# Designing a minibinder around a loop tryptophan

A tryptophan sits in a long loop of this target, a DinB superfamily protein from Propionibacteriales, amid hydrophobic and charged neighbors.

Target sequence: MSAPPDPIELRPGGADEAATLVGYLAFLRSQVTTAVLSLDPVVQRRSRLPSGWSPLELLSHLLHMERRWFLWGFGAEPVGRPWGDLDVDDPDAVGGARWHVPDDVDAAGLVARLDEVAAATEVVLSSTPLEQRARTGGRFADEQDAPTLRAIAFHVLHEYARHAGHLDIAVELAEGT

Starting binder: MSFDPKNLQDAKKEALKYAKEEVKKASKIDSSSEANEKTFTESMRKAIRYLKKEFGLNVDLLF

The two are predicted to dock like this:
């Protein structure tokens, strides 16, 4: 498992677009995982928000979101439980399919899985033109539905950035400051 | 089920509700987690495609 890279230095003549995406994704994944792991395991599973999600559930969502967009999406790879951040087995779950992390899954396990997904994403972004469209047969059934790698990468970046901000607030609430 | 979403977030809720209802129906025959996951995936794919084509709502962006 490689250490997360330092933040990309933003200056004229810096890294190309794909390398910039890789750098920001790695930075944001590191921010999210560090924040969740800094919390006591009981606190990781507790929601302090009316929306009901816990820090651990948010981490699980980001893992499965990246899997759905890069592995199952761009690569059209068959993935187990592409909706594994949801409780698809509970027909009575309130508010639709809300995020859920089974009792036997912990933060370290989610981080290990995220590291594996991140490595795969980084290979794709480092070796594939950003204008290449996703393969069909996975998440995207038809070529007309298949987005470019660029679109997928920016969507995933957006998800990480948005939820990193949500997590910052959740951690602040957990620390009572 | 008939979808009538007013916005993208409403469409997300409708897709999830549809998929959960389809799992509930199918689980009367086979309630294994594997079967539930398969039904949920197929139902989500159908709902997302339908909402995009019929309402121009690209719900896939929320998952």
């Amino acid at each position: 498992m490689s250490a997360p890279p330092d933040p990309i230095e933003l200056r004229p003549g810096g890294a190309d677009e794909a390398a910039t995406l890789v750098g920001y994704l790695a930075f944001l994944r590191s921010q999210v995982t560090t924040a969740v792991l800094s919390l006591d395991p009981v606190v990781q599973r507790r929601s302090r928000l009316p929306s009901g999600w816990s820090p651990l559930e948010l981490l699980s969502h980001l893992l499965h979101m990246e899997r759905r967009w890069f592995l199952w999406g761009f690569g059209a790879e068959p993935v187990g439980r592409p909706w594994g951040d949801l409780d698809v087995d509970d027909p009575d779950a309130v508010g639709g399919a809300r995020w859920h992390v089974p009792d036997d899954v912990d933060a370290a396990g989610l981080v290990a899985r995220l590291d594996e997904v991140a490595a795969a994403t980084e290979v794709v972004l480092s070796s594939t033109p950003l204008e290449q469209r996703a393969r069909t047969g996975g998440r995207f059934a038809d070529e007309q539905d298949a987005p470019t790698l660029r679109a997928i990468a920016f969507h995933v970046l957006h998800e990480y950035a948005r939820h990193a901000g949500h997590l910052d607030i959740a951690v602040e609430l957990a620390e009572g400051t | 089920m008939s979808f009538d979403p007013k916005n993208l977030q409403d469409a997300k809720k409708e897709a999830l509700k549809y998929a959960k209802e389809e799992v509930k129906k199918a689980s009367k025959i086979d309630s294994s987690s594997e079967a539930n996951e398969k039904t949920f995936t197929e139902s989500m794919r159908k709902a997302i495609r339908y909402l995009k084509k019929e309402f121009g709502l690209n719900v896939d962006l929320l998952f």

The binder has 63 residues, with two helices and a tail loop. Its second helix and tail both meet that tryptophan, W83. All structures and binding effects here are computed, and none has been tested experimentally. Each mutant is compared with the baseline, the best design so far. Mutations are always in the binder.

## Mutant 1

What follows from F40K and R49L in helix 2, with L61Y in the tail?

The calculation strongly disfavors them and finds no reliable binding mode. Binder F40 normally rests against target W83, L86, V88 and A97, a greasy patch probably ill suited to lysine. R49L also removes the charge that pairs with target D142, so the blame cannot be assigned.

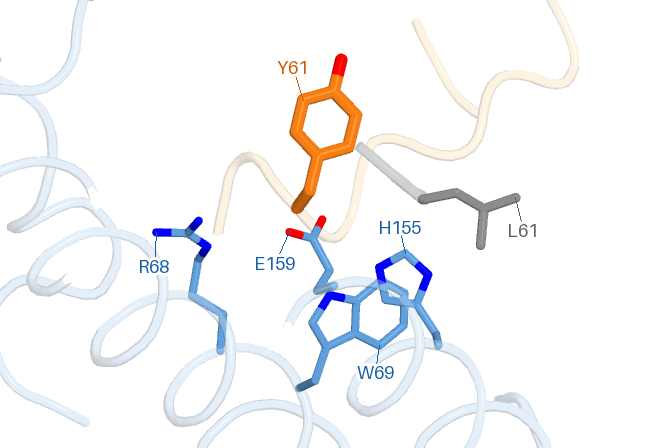
L61Y overlaid on the baseline pose near target W69 and H155, with the old side chain gray, the new orange and target residues blue. Only one of the repeated predictions is pictured each time, with dashes for its possible hydrogen bonds; only those that persist from model to model count as bonds in the text.

## Mutant 2

How do K20L in helix 1 and D60F in the tail fare?

A much weaker binder is expected, with no dependable pose. Leucine cannot make binder K20's hydrogen bonds to the target backbone at D87 and D90, and phenylalanine cannot keep D60's salt bridge with target R139.

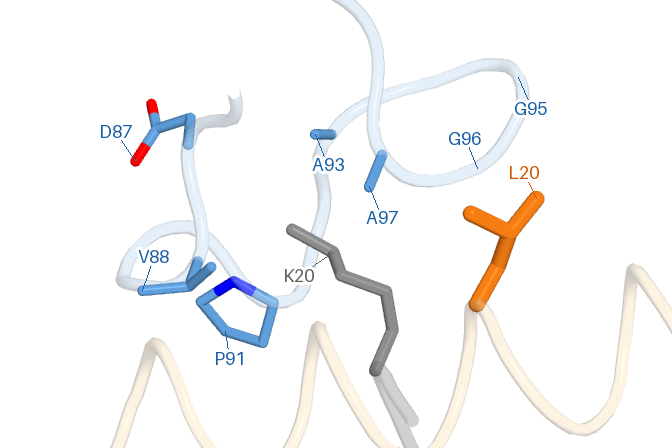
K20L overlaid on the baseline pose near target D87, P91 and A97.

## Mutant 3

What about K24R in helix 1 with D60W in the tail?

Predicted binding is about unchanged, so the baseline stays. Binder R24 adds a salt bridge with target D92. Binder W60 gives up its salt bridge to target R139 but keeps the backbone hydrogen bond and packs against W72, W83, R139 and F140. Position 60 can thus hold an aromatic ring, which casts suspicion on K20L in mutant 2.

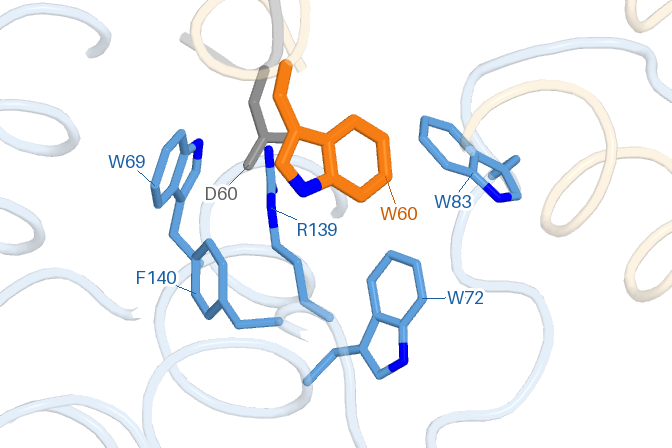
D60W beside target W72, W83, R139 and F140.

## Mutant 4

What do E37L and F40W in helix 2 do alongside L62E in the tail?

They are heavily disfavored by the calculation, which settles on no clear pose. Binder E37 can no longer form its salt bridge with target R81. Tryptophan may also crowd the patch around position 40, and binder E62 could repel target E159.

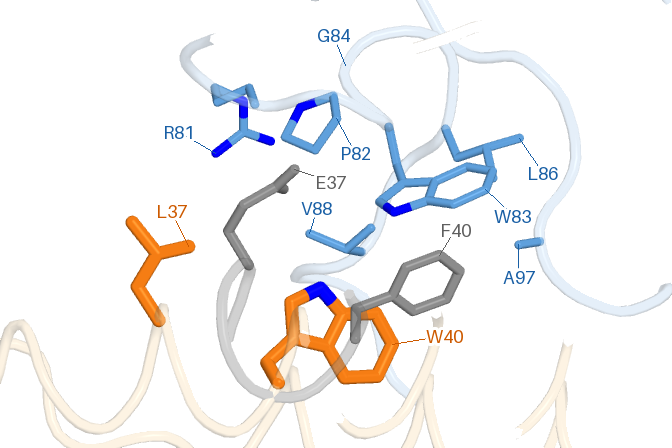
F40W and E37L overlaid on the baseline pose near target R81, W83 and V88.

## Mutant 5

How does helix 2 respond to S33A and F40L?

This mutant is expected to be a weaker binder. Binder A33 cannot hydrogen-bond to target D89, and N36 loses its bond there too. Binder L40 still touches target W83 and V88 but misses L86 and A97, suggesting that it covers the patch less well.

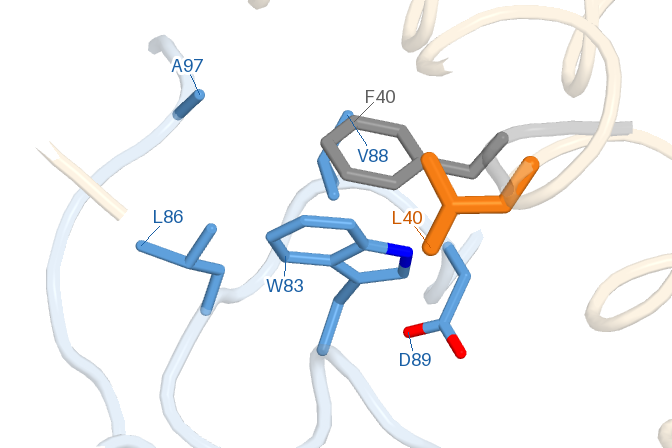
F40L among target W83, L86, V88 and A97.

## Mutant 6

What comes of K24R in helix 1 plus N36R and R49W in helix 2?

The calculation shows no real preference, and the baseline stands. Binder R36 forms a salt bridge with target D89, while S33 loses its hydrogen bond to that residue. Binder W49 drops the salt bridge with target D142, and R24 only grazes P91. Gains and losses may cancel.

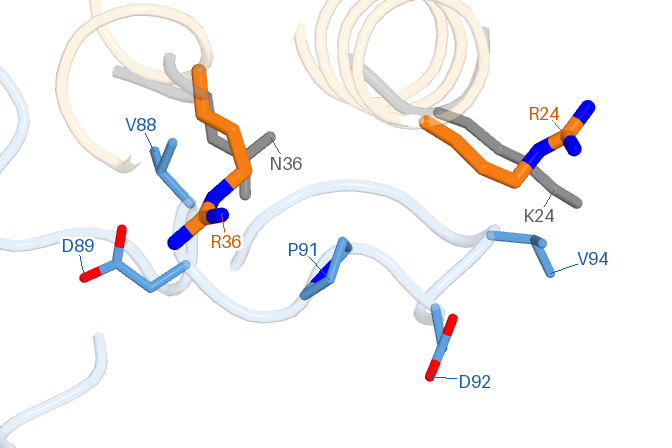
N36R and K24R near target D89, P91 and D92.

## Mutant 7

What happens with R45K, R49K and K52F, all in helix 2?

Much weaker binding is expected, and the pose becomes uncertain. In the baseline, binder R45 hydrogen-bonds to the backbone of target G138, while R49 and K52 pair with target D142 and D145. Lysine may not reproduce arginine's hydrogen-bond geometry, and phenylalanine has no charge to offer.

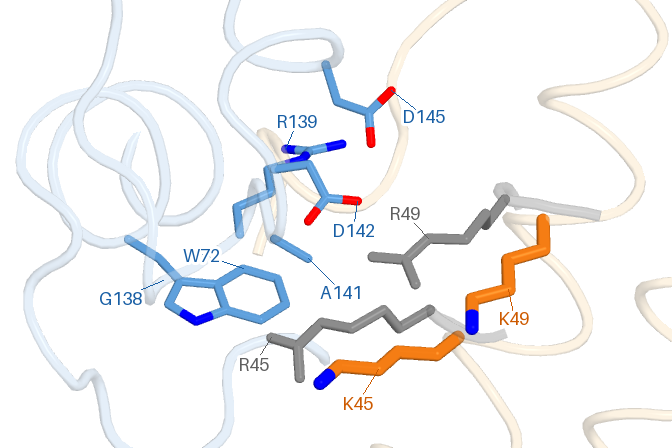
R45K and R49K overlaid on the baseline pose near target G138, D142 and D145.

## Mutant 8

Do S43A and L51I in helix 2 make a difference?

The calculation favors them, and both enter the baseline. Neither position steadily touches the target, and binder F40 even loses target A97, so the contacts do not explain the gain. Alanine's preference for helices may help.

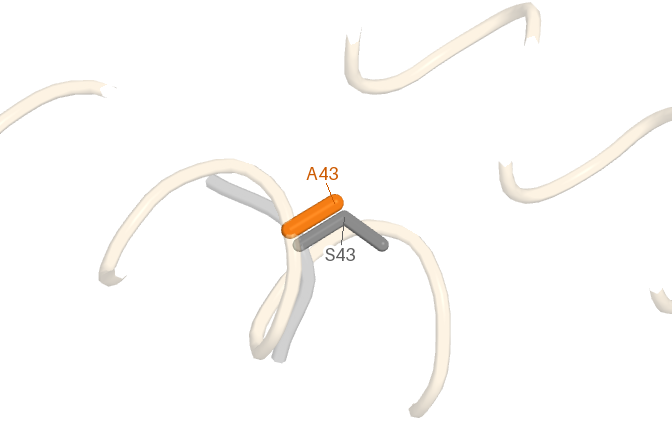
S43A, with no target residue close enough to draw.

## Mutant 9

What is the effect of S33G and F40Y in helix 2?

The result is expected to be a weaker binder. Binder Y40 keeps phenylalanine's contacts and reaches target A97, but G33 loses the hydrogen bond to target D89. That loss, shared with mutant 5, may matter, as may glycine's flexibility or tyrosine's added hydroxyl.

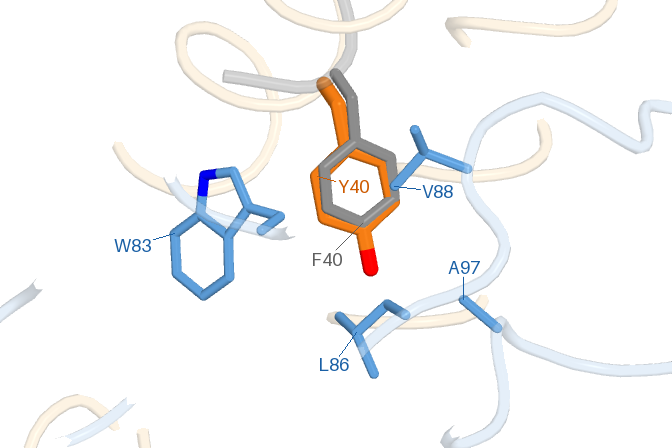
F40Y against target W83, L86, V88 and A97.

## Mutant 10

How do L16I in helix 1 and K53E in helix 2 compare?

A stronger binder is expected, and both are carried forward. Binder I16 packs against target L86, where leucine touched A97, and E37 gains contact with target V88. Binder E53 has no lasting target contact. A snugger hydrophobic fit is plausible, though neither mutation is tested alone.

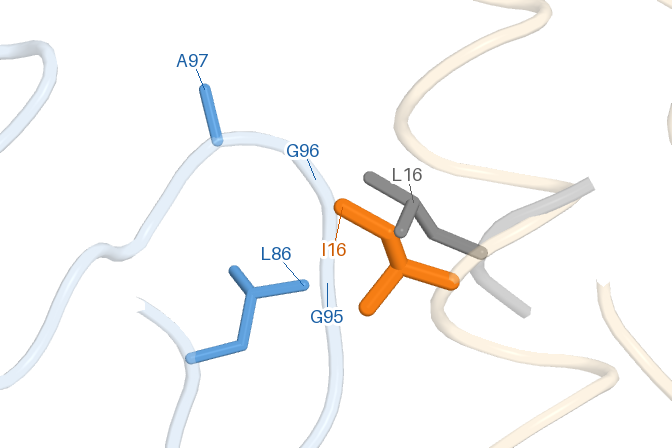
L16I near target L86 and A97.

## Mutant 11

What about S2G near the N-terminus, with I48F and Y50E in helix 2?

This combination is favored by the calculation and becomes the baseline. Binder F48 reaches target W83, which isoleucine did not steadily touch, while G2 and E50 stay off the interface. Binder R45 adds a hydrogen bond to the backbone of target R139, and L61 gains packing on target W69. The aromatic contact is a likely contributor, but it is not isolated.

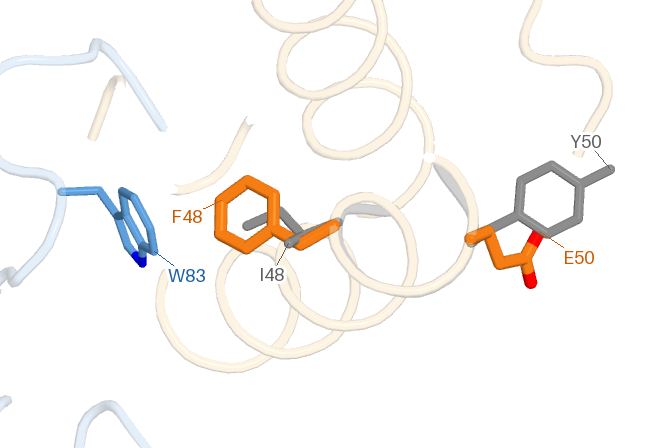
I48F and Y50E, shown with target W83.

## Mutant 12

Where do K13Y in helix 1 and L61I and L62H in the tail lead?

They are expected to give a far weaker binder. Binder I61 loses leucine's packing on target W69 and H155, along with the backbone hydrogen bond to H155. Positions 13 and 62 change their contacts little, so branching close to the backbone at 61 may be what unseats the tail.

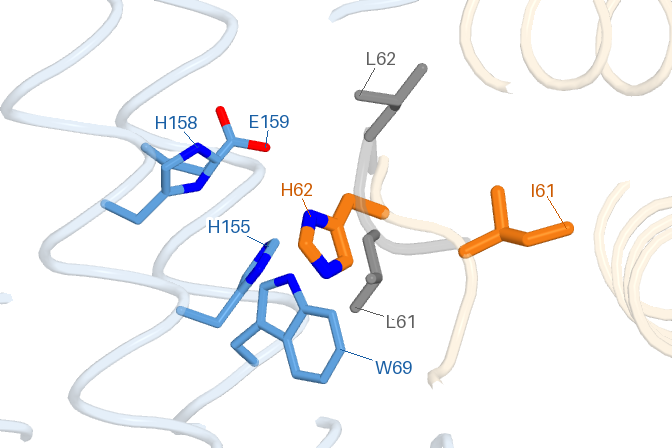
L61I and L62H near target W69, H155 and E159.

## Mutant 13

What results from K24E in helix 1 and R45Q in helix 2?

The pair is disfavored by the calculation. Binder E24 loses the salt bridge that lysine makes with target D92 in this baseline. Binder Q45 touches target W72 but gives up the backbone hydrogen bonds to G138 and R139, perhaps because glutamine is shorter.

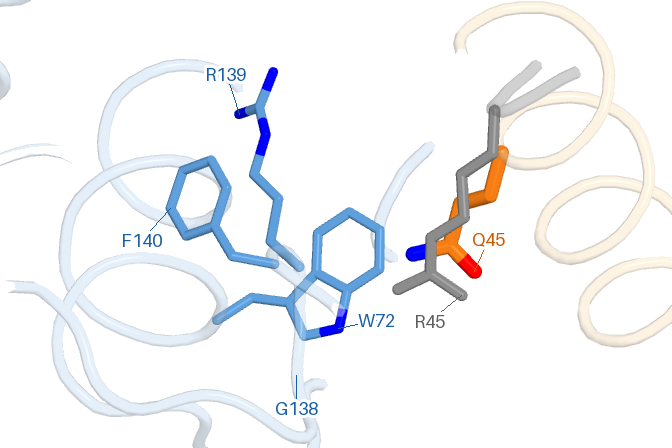
R45Q near target W72, G138 and R139.

## Mutant 14

Do E14Q and I29K in helix 1 alter the picture?

Binding is expected to stay about the same, and neither is kept. Both positions lack steady target contacts before and after, which probably explains their tolerance.

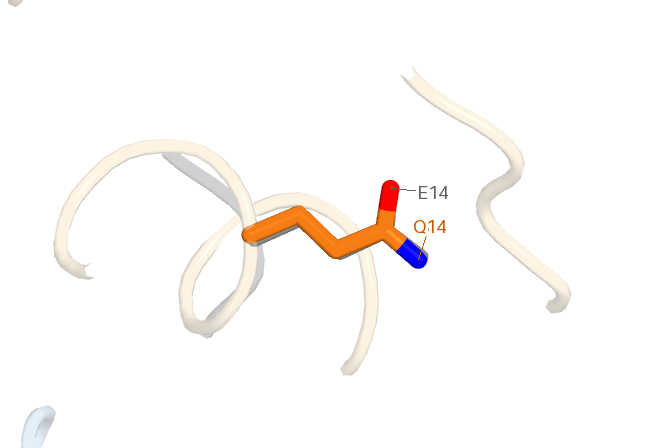
E14Q, with no target residue within drawing range.

## Mutant 15

How does K13A in helix 1 fare with F40E and R45I in helix 2?

The calculation sharply disfavors this mutant and cannot place it with confidence. Binder E40 would bring a charge to the hydrophobic patch, and I45 lacks arginine's hydrogen-bond donors. K13A also trims a side chain that touches target A97.

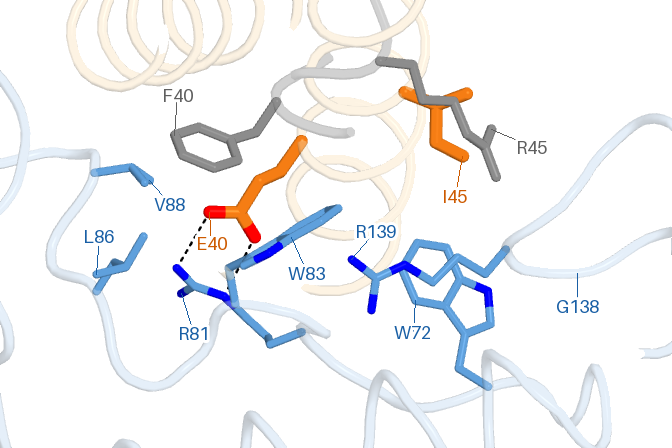
F40E and R45I overlaid on the baseline pose near target W83, V88 and G138.

## Mutant 16

What follows from E37R in helix 2 and D60Q in the tail?

A much weaker binder is expected. Binder R37 finds a salt bridge with target D89 but lies close to the positive R81, its former partner. The pose shifts, and binder K13, K20 and S33 lose contacts. Since Q60 keeps the backbone hydrogen bond to target R139, charge repulsion at 37 is the likelier cause.

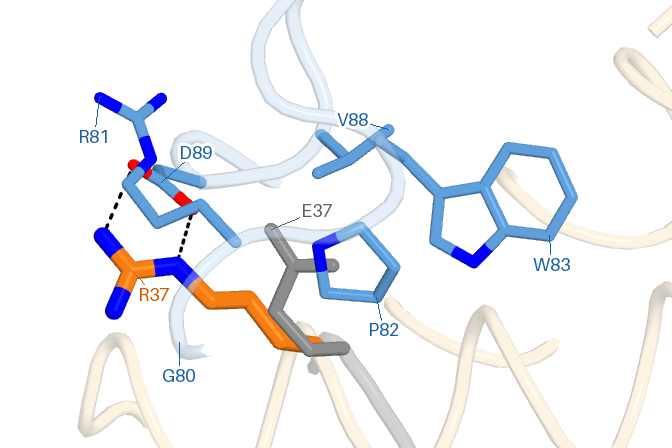
E37R near target R81, V88 and D89.

## Mutant 17

What do E37K in helix 2 and F63Y in the tail do?

They are strongly disfavored by the calculation, leaving no credible pose. Binder K37 would again set a positive charge by target R81. Binder F63 packs on target W83 and hydrogen-bonds to R68 through its backbone, an arrangement that an added hydroxyl might disturb.

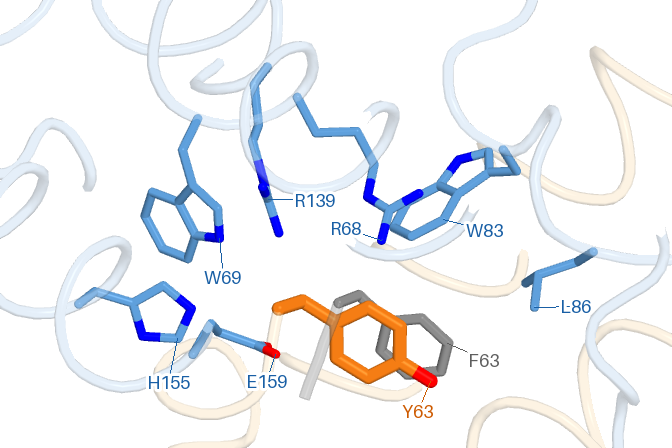
F63Y overlaid on the baseline pose near target R68, W69 and W83.

## What this target wants

The best design is mutant 11, carrying S2G, L16I, S43A, I48F, Y50E, L51I and K53E. It is expected to be a much stronger binder than the start, and its interface is modeled with confidence.

Final binder: MGFDPKNLQDAKKEAIKYAKEEVKKASKIDSSSEANEKTFTEAMRKAFREIKEEFGLNVDLLF

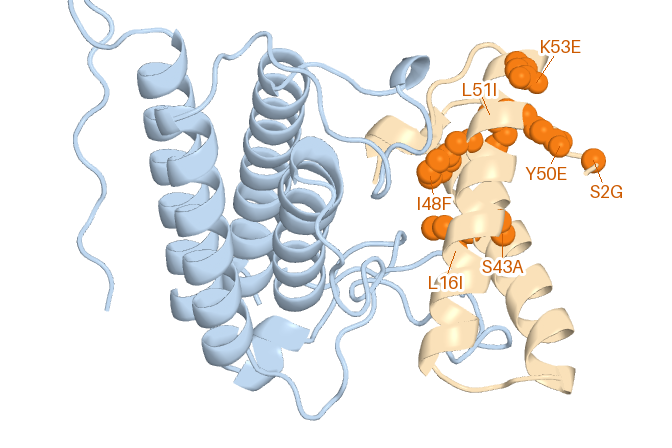
The final complex, with the target pale blue, the binder pale orange and side chains changed from the start as orange spheres.

The predictions favor surrounding target W83 with hydrophobic side chains: binder F40, M44, F48 and F63, with T41 adding a hydrogen bond. Binder I16 extends this packing to target L86 and A97, and leucine at 61 seats the tail on W69 and H155.

Around that core, they favor an acid at binder position 37 for target R81, hydrogen-bond donors at 33 and 36 for D89, and a positive side chain at 24 near D92. Binder K20 and R45 supply long donors that reach the target backbone. Positions 49 and 60 appear more forgiving.

The calculations argue against charge at 40, a positive residue at 37, isoleucine at 61, and removing the donors at 20, 33 or 45. Because every mutant combines mutations, these preferences for individual positions remain inferences.